The target was a bacterial cytidine deaminase, an enzyme that converts cytidine to uridine. The site lay along one face of a helix near its N-terminus and a neighbouring strand.

Target sequence: MSSNGGTTSPGDEDLVRIASLTRQRAYAPYSQYRVGAAIRTRRGKVTAGANVENASYGLTVCAERNAVFQAVNAGEKGFEVIAVVADDLPRPCGACLQVLTEFCEPELRVILASAAGAREVARLADLLPRPFKLEQRD

Starting minibinder, 69 residues: NAALREMAEEALRNGDDDQFFYAVELLQQNGEIDVADDYLDVYIALRYGGDEEDESIEEMIRRIRHHHQ

Here is the predicted structure of the unmutated complex.
């Protein structure tokens, strides 16, 4: 691996394949930019999602948010890795990284892959080193 | 594209991930997006759904076939 964010394992290839196939579920009529994501817990459970655009772009929900929201709604915790696949190497925006930080540890591995096979692996903390945080109410 | 659906189903039964992804990829390329999505959901449930799955592979396949007949 040329990335400094970690190494891939055999199960990581399956996760990328799942994200790649999930990408075709995207609703992207305005940009035609389809993104798929798949997130895996430390227990091995996988949840996948794709981007859903809105004509008002501020209402668009990215693939990684859709994947993590589904997982959280299902009661999943303890995420170890997320794969994000697009036509070219995806660059998650700060908002999407902030959402991941809400539910995931700084050590979350983020696999970024293109349809053509380019790969990059980073840790969440390397992509967003100083996320916004609030104390939770007790 | 009945042959591709049977290939995906056989791959699920045999645990042949490479054959499975190959078949589902071709289903998508041929425009059979909805059935490919259903096979992918079965794959995720079987391999990555945790310990709580009660439904057999054959029951899941029958549901897909009924839905897309």
């Amino acid at each position: 691996m040329s990335s400094n964010g970690g190494t891939t394992s055999p199960g990581d290839e399956d996760l990328v394949r799942i994200a790649s196939l999930t990408r075709q579920r995207a609703y992207a009529p305005y940009s035609q930019y389809r993104v798929g994501a798949a997130i895996r817990t430390r227990r091995g459970k996988v949840t996948a999602g794709a981007n859903v655009e809105n004509a008002s772009y501020g209402l668009t929900v990215c693939a990684e948010r859709n994947a993590v929201f589904q997982a959280v709604n299902a009661g999943e915790k303890g995420f170890e890795v997320i794969a994000v696949v697009a036509d070219d190497l995806p660059r998650p925006c700060g908002a999407c990284l902030q959402v991941l930080t809400e539910f995931c540890e700084p050590e979350l591995r983020v696999i970024l892959a293109s349809a053509a096979g380019a790969r990059e692996v980073a840790r969440l903390a390397d992509l967003l080193p100083r996320p916004f945080k609030l104390e939770q109410r007790d | 594209n009945a042959a591709l659906r049977e290939m995906a189903e056989e791959a699920l039964r045999n645990g042949d991930d490479d054959q499975f992804f190959y078949a589902v990829e071709l289903l998508q390329q041929n425009g059979e997006i909805d059935v490919a999505d259903d096979y992918l959901d079965v794959y995720i449930a079987l391999r990555y759904g945790g310990d709580e799955e009660d439904e057999s592979i054959e029951e899941m396949i029958r549901r897909i076939r009924h839905h897309h007949q």

Target I18, L21 and V46 formed a hydrophobic patch, bordered by D14 and R17 at one end and Q24 and R25 at the other. The binder faced it with its second and third helices. All structures were modelled, and every effect on binding described here came from a calculation rather than an experiment. Each trial was made on the baseline, the best design up to that point, and compared with it.

## Trial 1: I44L

With I44L in binder helix 3, predicted affinity fell sharply. The isoleucine had rested against target I18 and V46. The variant could not be placed reliably, so its contacts were unknown, but leucine is just as large and similarly hydrophobic, which suggested that shape mattered here.

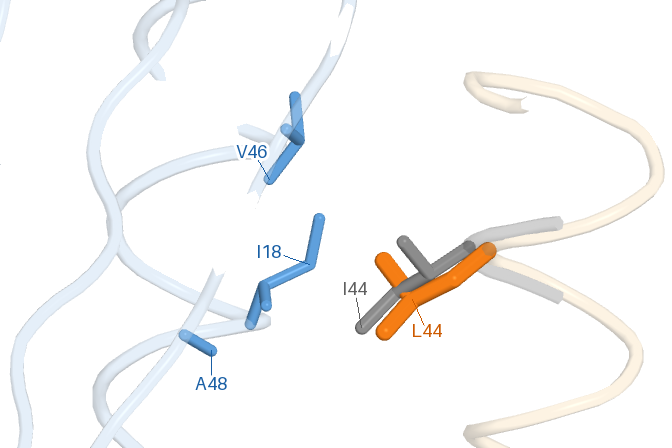
Binder I44L beside target I18, V46 and A48, with the old side chain gray, the new one orange and target residues blue. The close-ups each come from a single predicted structure, whose polar contacts are dashed; the text follows the consensus of the predictions, so the two can differ.

## Trial 2: Y43L, I44L, A45D

The helix 3 substitutions Y43L, I44L and A45D together ranked lower than the baseline. Binder Y43 had hydrogen-bonded to target D14 and, like I44, touched target I18, while binder A45 had no stable partner. Leucine's side chain cannot make that hydrogen bond, but with no dependable model of the complex, the cause stayed open.

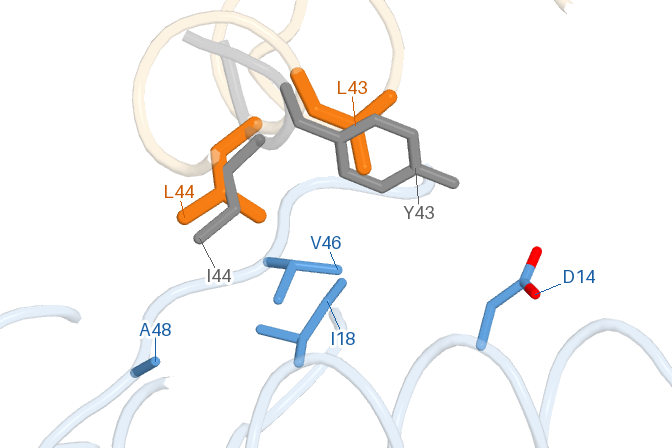
Binder I44L and Y43L with target D14, I18, V46 and A48.

## Trial 3: Q28M, D37N, L40A

Combining Q28M, D37N and L40A produced a large fall in predicted affinity. Binder Q28 had hydrogen-bonded to the backbone of target L21, binder L40 had packed against that leucine, and binder D37 had formed a salt bridge with target R25. An amide, a charge and hydrophobic bulk were removed from these positions at once, and the uncertain pose could not separate their effects.

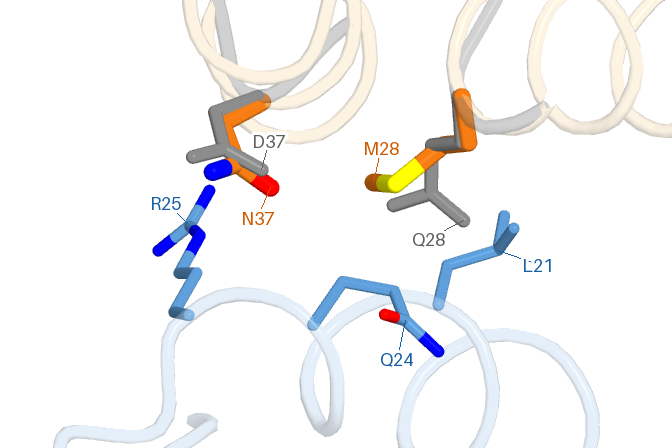
Binder Q28M and D37N, overlaid on the baseline pose, with target L21, Q24 and R25.

## Trial 4: V24Q, I33L, Y48R

The variant carrying V24Q, I33L and Y48R ranked far lower. Binder V24 had contacted target L21, and I33 had grazed target Q24. Binder Y48 had covered target D14, I18 and V46, hydrogen-bonding to D14 and, backbone to backbone, to V46. Losing that ring was a plausible cost, though it was not tested alone and no clear binding mode emerged.

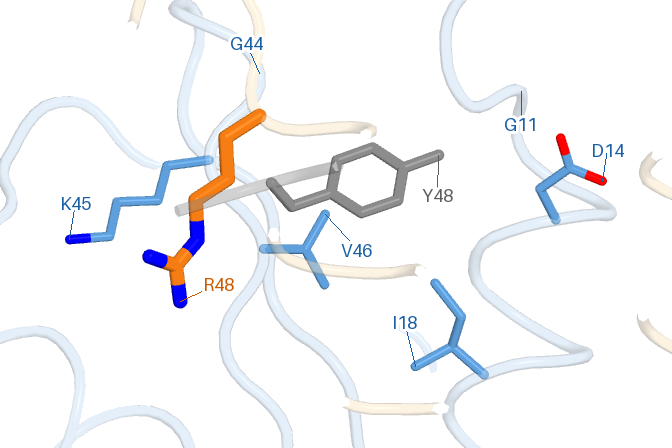
Binder Y48R among target G11, D14, I18, G44, K45 and V46.

## Trial 5: D17R, D18W, G49E

Predicted affinity fell steeply after D17R, D18W and G49E. Binder D17 had sat near the like-charged target D14, binder D18 had paired with target R17, and binder G49 had brushed target K45. Giving up the salt bridge may have outweighed any relief of repulsion, but the new arrangement was too uncertain to tell.

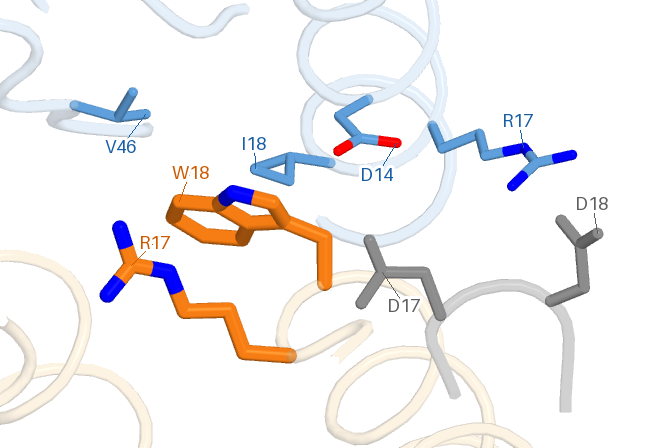
Binder D18W and D17R, overlaid on the baseline pose, with target D14, R17, I18 and V46.

## Trial 6: G50P

G50P, in the loop after binder helix 3, ranked lower. The glycine had no consistent target contact, and the variant's position was unresolved. Proline may have restricted a loop that needed glycine's flexibility.

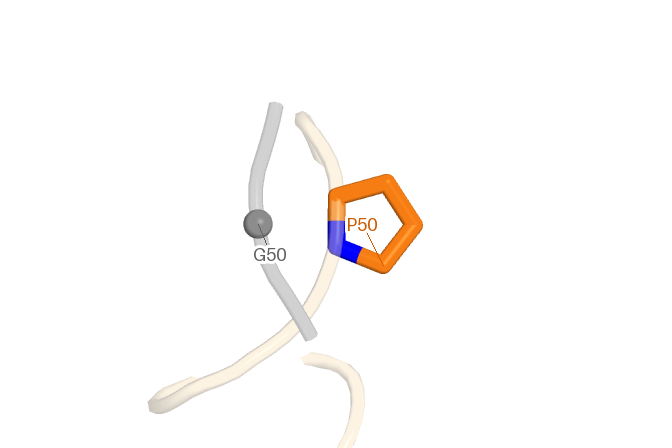
Binder G50P, with no target residue near enough to draw.

## Trial 7: N30R

Predicted affinity fell with N30R in binder helix 2. The asparagine had not engaged the target steadily and the variant gave no trustworthy complex, so contacts offered no explanation.

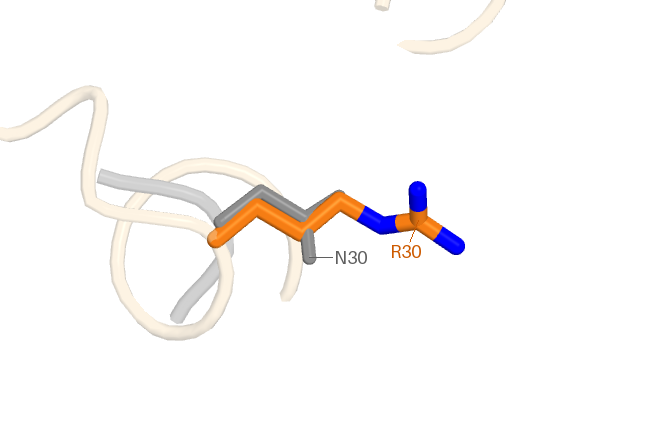
Binder N30R, with no target residue in drawing range.

## Trial 8: L40F

L40F in binder helix 3 ranked far below the baseline. The leucine had lain against target L21. The variant found no convincing placement, perhaps because the rigid ring was too bulky for the space between the helices.

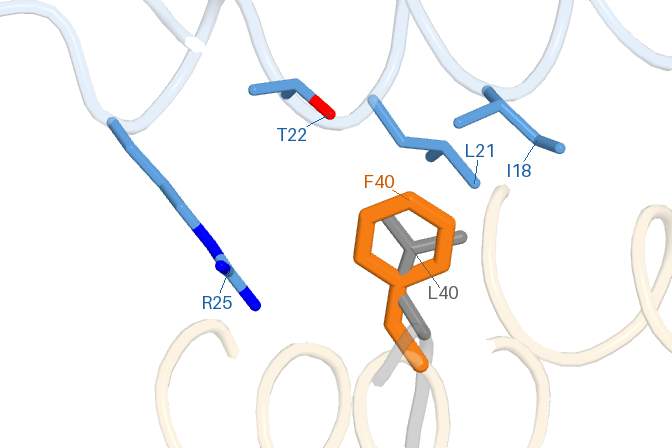
Binder L40F with target I18, L21, T22 and R25.

## Trial 9: D41H

D41H in helix 3 left predicted affinity about unchanged and was not kept. Binder D41 had formed a salt bridge with target R25, whereas histidine made no lasting contact. Binder D37 also lost its backbone hydrogen bond to that arginine, but binder D34 gained a salt bridge to it, possibly compensating.

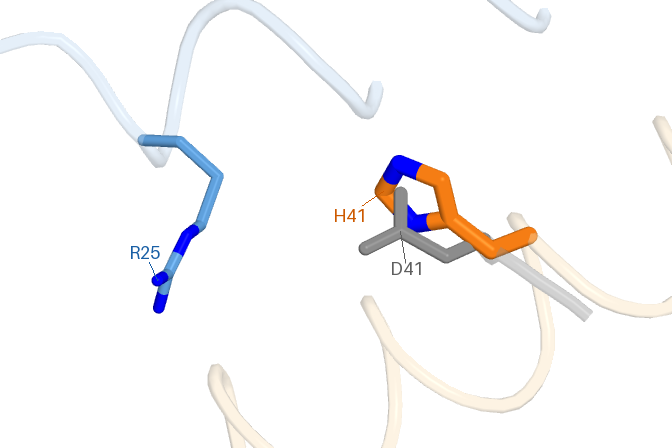
Binder D41H beside target R25.

## Trial 10: D37G

With D37G in helix 3, predicted affinity rose sharply, and the variant became the baseline. Glycine kept the backbone hydrogen bond to target R25 while giving up the aspartate's packing and salt bridge. Binder I33 now packed against target Q24, although binder Y43 lost its hydrogen bond to target D14. Removing the side chain may have let this end of the helix settle more snugly.

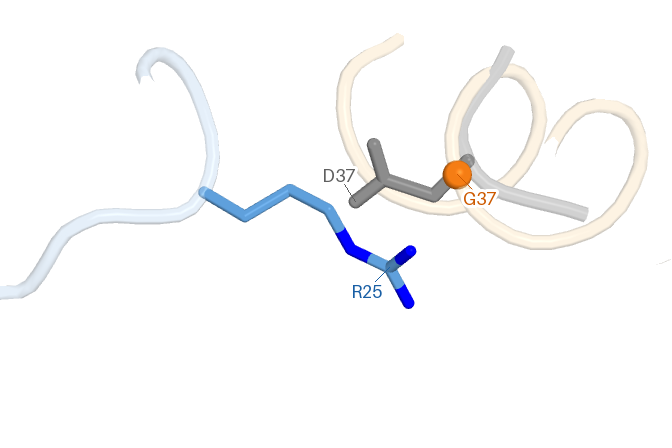
Binder D37G beside target R25.

## Trial 11: V24H

V24H in binder helix 2 ranked lower than the new baseline. Histidine still touched target L21, as valine had, but binder D18 lost its salt bridge to target R17, and binder F21 and Q28 stopped packing against target I18 and L21, respectively. The larger, more polar ring seemed to unsettle its neighbours.

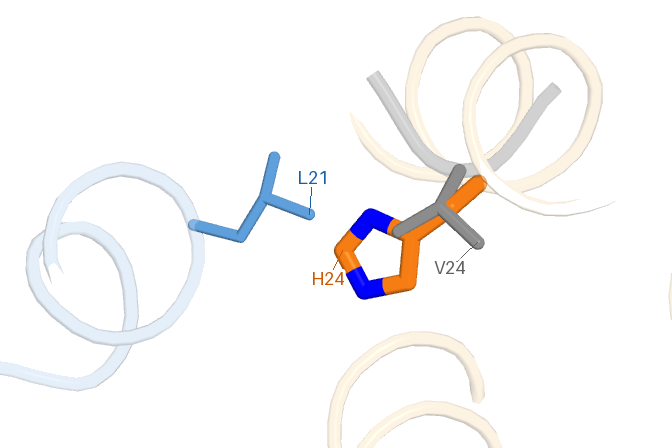
Binder V24H beside target L21.

## Trial 12: V24A

V24A ranked higher and joined D37G in the baseline. Alanine preserved the contact with target L21, while binder L40 reached target I18 and binder Y43 regained its hydrogen bond to target D14. A smaller side chain apparently allowed a better fit, even though binder E52 came near the like-charged target E76.

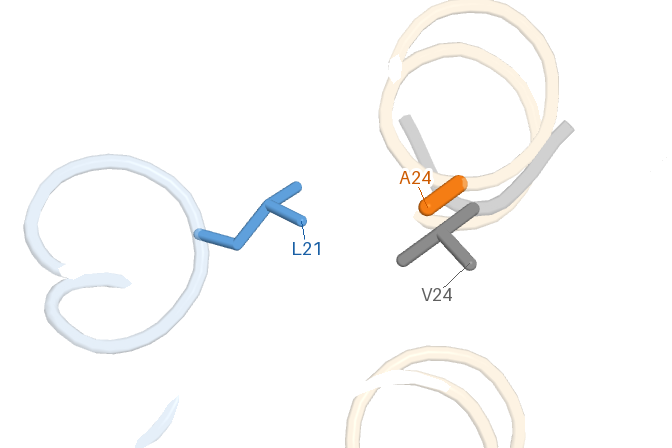
Binder V24A beside target L21.

## Trial 13: E25K, Q28M, L40I

Together, E25K, Q28M and L40I lowered predicted affinity greatly. Binder position 25 only skimmed target L21 with either residue. Methionine still packed against target L21 and Q24 but lacked glutamine's hydrogen bond to the L21 backbone, and isoleucine kept target L21 but lost I18. Binder A24 also left target L21, and binder Y48 lost its backbone bond to target V46. Both variants containing Q28M had fared badly, but both also altered binder L40, so neither position could be singled out.

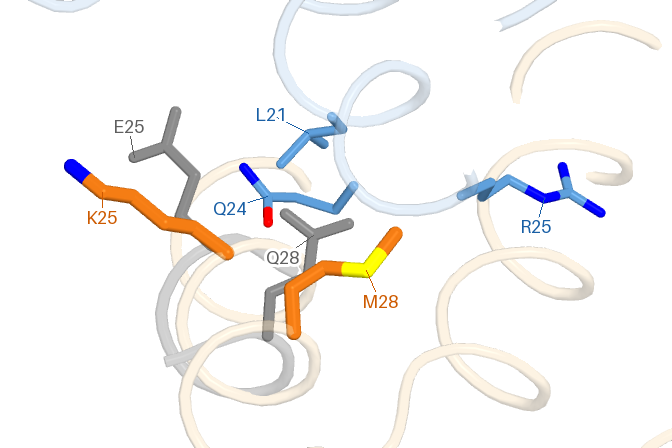
Binder Q28M and E25K with target L21, Q24 and R25.

## Trial 14: I44L

I44L, now made alongside the retained D37G and V24A, ranked lower. Leucine touched target I18 but missed V46, whereas isoleucine had spanned both. Binder Y43 and Y48 lost their hydrogen bonds to target D14, and binder I33 lost contact with target R25. Isoleucine's branching probably suited the junction of the target's helix and strand better.

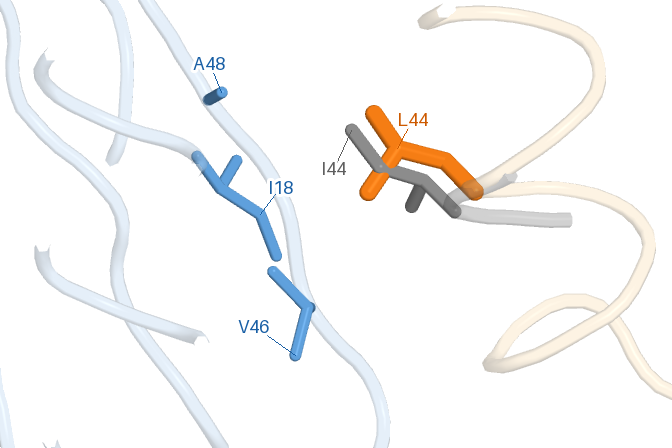
Binder I44L with target I18, V46 and A48.

## Trial 15: F21T, E25Y, I44L

A large fall in predicted affinity followed F21T, E25Y and I44L. Binder F21 had covered target R17, I18 and L21, of which the small threonine reached only R17. Tyrosine, like the glutamate before it, hardly met target L21, and binder L44 again missed target V46. With binder L40 also off target I18, thinner coverage of the hydrophobic patch was a likely cause.

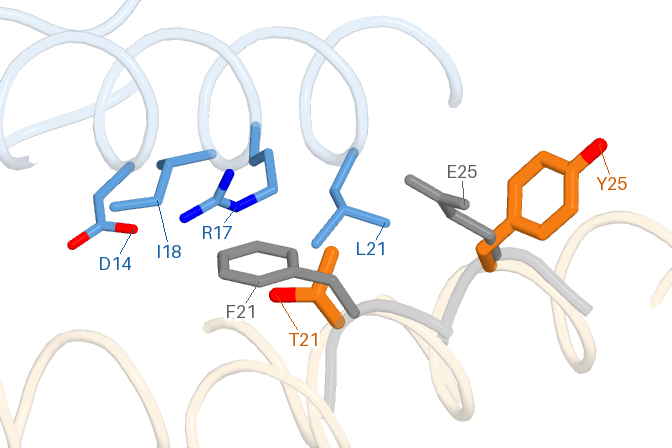
Binder F21T and E25Y with target D14, R17, I18 and L21.

## Trial 16: D51E

The loop substitution D51E ranked lower. Neither acid held a steady target contact, but binder Y48 lost its backbone bond to target V46, and binder E52 lost a salt bridge with target K45 while moving away from target E76. The longer side chain may have shifted the loop beside the strand.

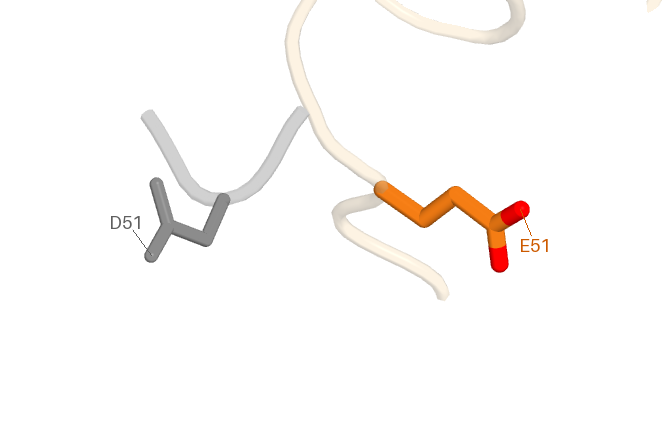
Binder D51E, with the old binder overlaid on the new pose and no target residue near enough to draw.

## Trial 17: A24F

Predicted affinity fell markedly with A24F. The binder's alanine had fitted against target L21, whereas the variant could not be positioned with confidence. Crowding would fit the single substitutions here, with alanine ahead of valine and both rings unfavourable.

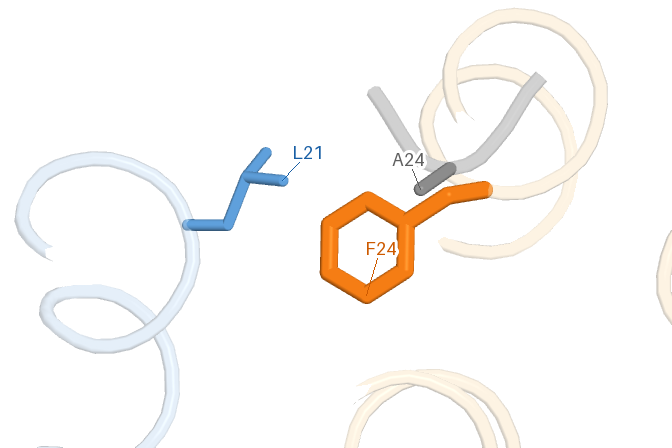
Binder A24F beside target L21.

## Trial 18: H67R

H67R in binder helix 4 ranked about level with the baseline and was not adopted. Neither residue made a persistent target contact. Binder E52 moved away from target E76, without evident benefit.

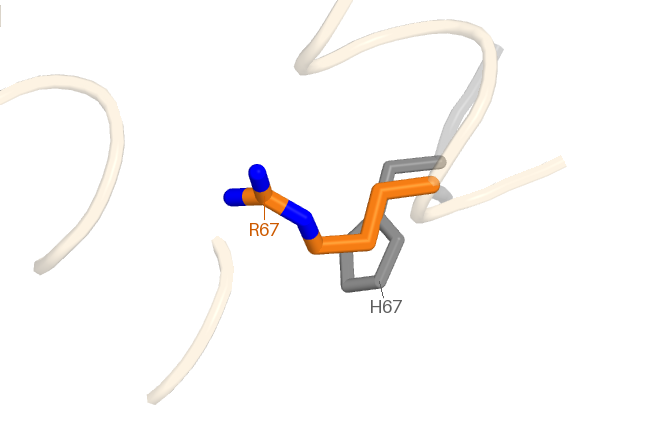
Binder H67R, with no target residue close enough to show.

## Trial 19: D17N, F21L, Y43F

Predicted affinity rose with D17N, F21L and Y43F, and all three were kept. Binder N17 hydrogen-bonded to target D14, replacing a close pair of negative charges. Binder L21 packed against target D14 and R17, giving up the phenylalanine's contacts with target I18 and L21. Binder F43 stayed on target I18 without the hydroxyl's bond to D14. Binder E25 gained a salt bridge to target R17 and packing against target L21, while binder I33 and L40 lost contact with target R25 and I18, respectively. Better charge matching may have driven the gain, but no substitution was isolated.

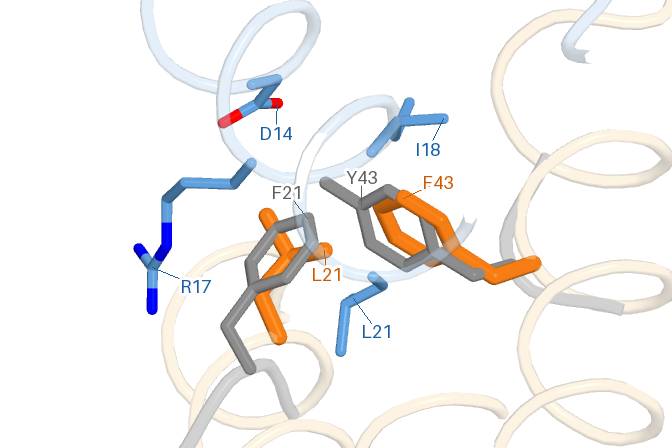
Binder F21L and Y43F with target D14, R17, I18 and L21.

## The final design

The best design carried D17N, F21L, V24A, D37G and Y43F. It ranked far higher than the start, and its interface was predicted with confidence.

Final sequence: NAALREMAEEALRNGDNDQFLYAAELLQQNGEIDVAGDYLDVFIALRYGGDEEDESIEEMIRRIRHHHQ

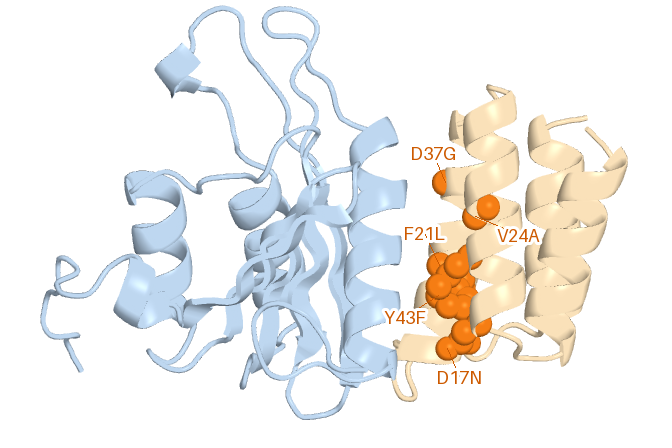
The final complex, with the target pale blue, the binder pale orange and side chains that differ from the start as orange spheres.

The predictions favoured hydrophobic side chains of particular shapes over the central patch: binder I44 across target I18 and V46, binder L40 against target L21, and aromatic rings at binder 43 and 48 against target I18. Binder Y48 also hydrogen-bonded to target D14 and the V46 backbone. The clearest gains came from small residues, alanine at binder 24 facing target L21 and glycine at binder 37 facing target R25.

Around the patch, the favoured design paired binder N17 with target D14, binder D18 and E25 with target R17, and binder Q28 with the backbone of target L21, although these positions were varied only in combination. Binder D41 paired with target R25 but appeared replaceable.

The predictions argued against bulky residues at binder 24, phenylalanine at 40, leucine at 44, arginine at 30, and the loop substitutions G50P and D51E. They favoured a close, uncrowded fit over the hydrophobic centre, edged with acids for the target's arginines and neutral hydrogen-bond donors for its aspartate.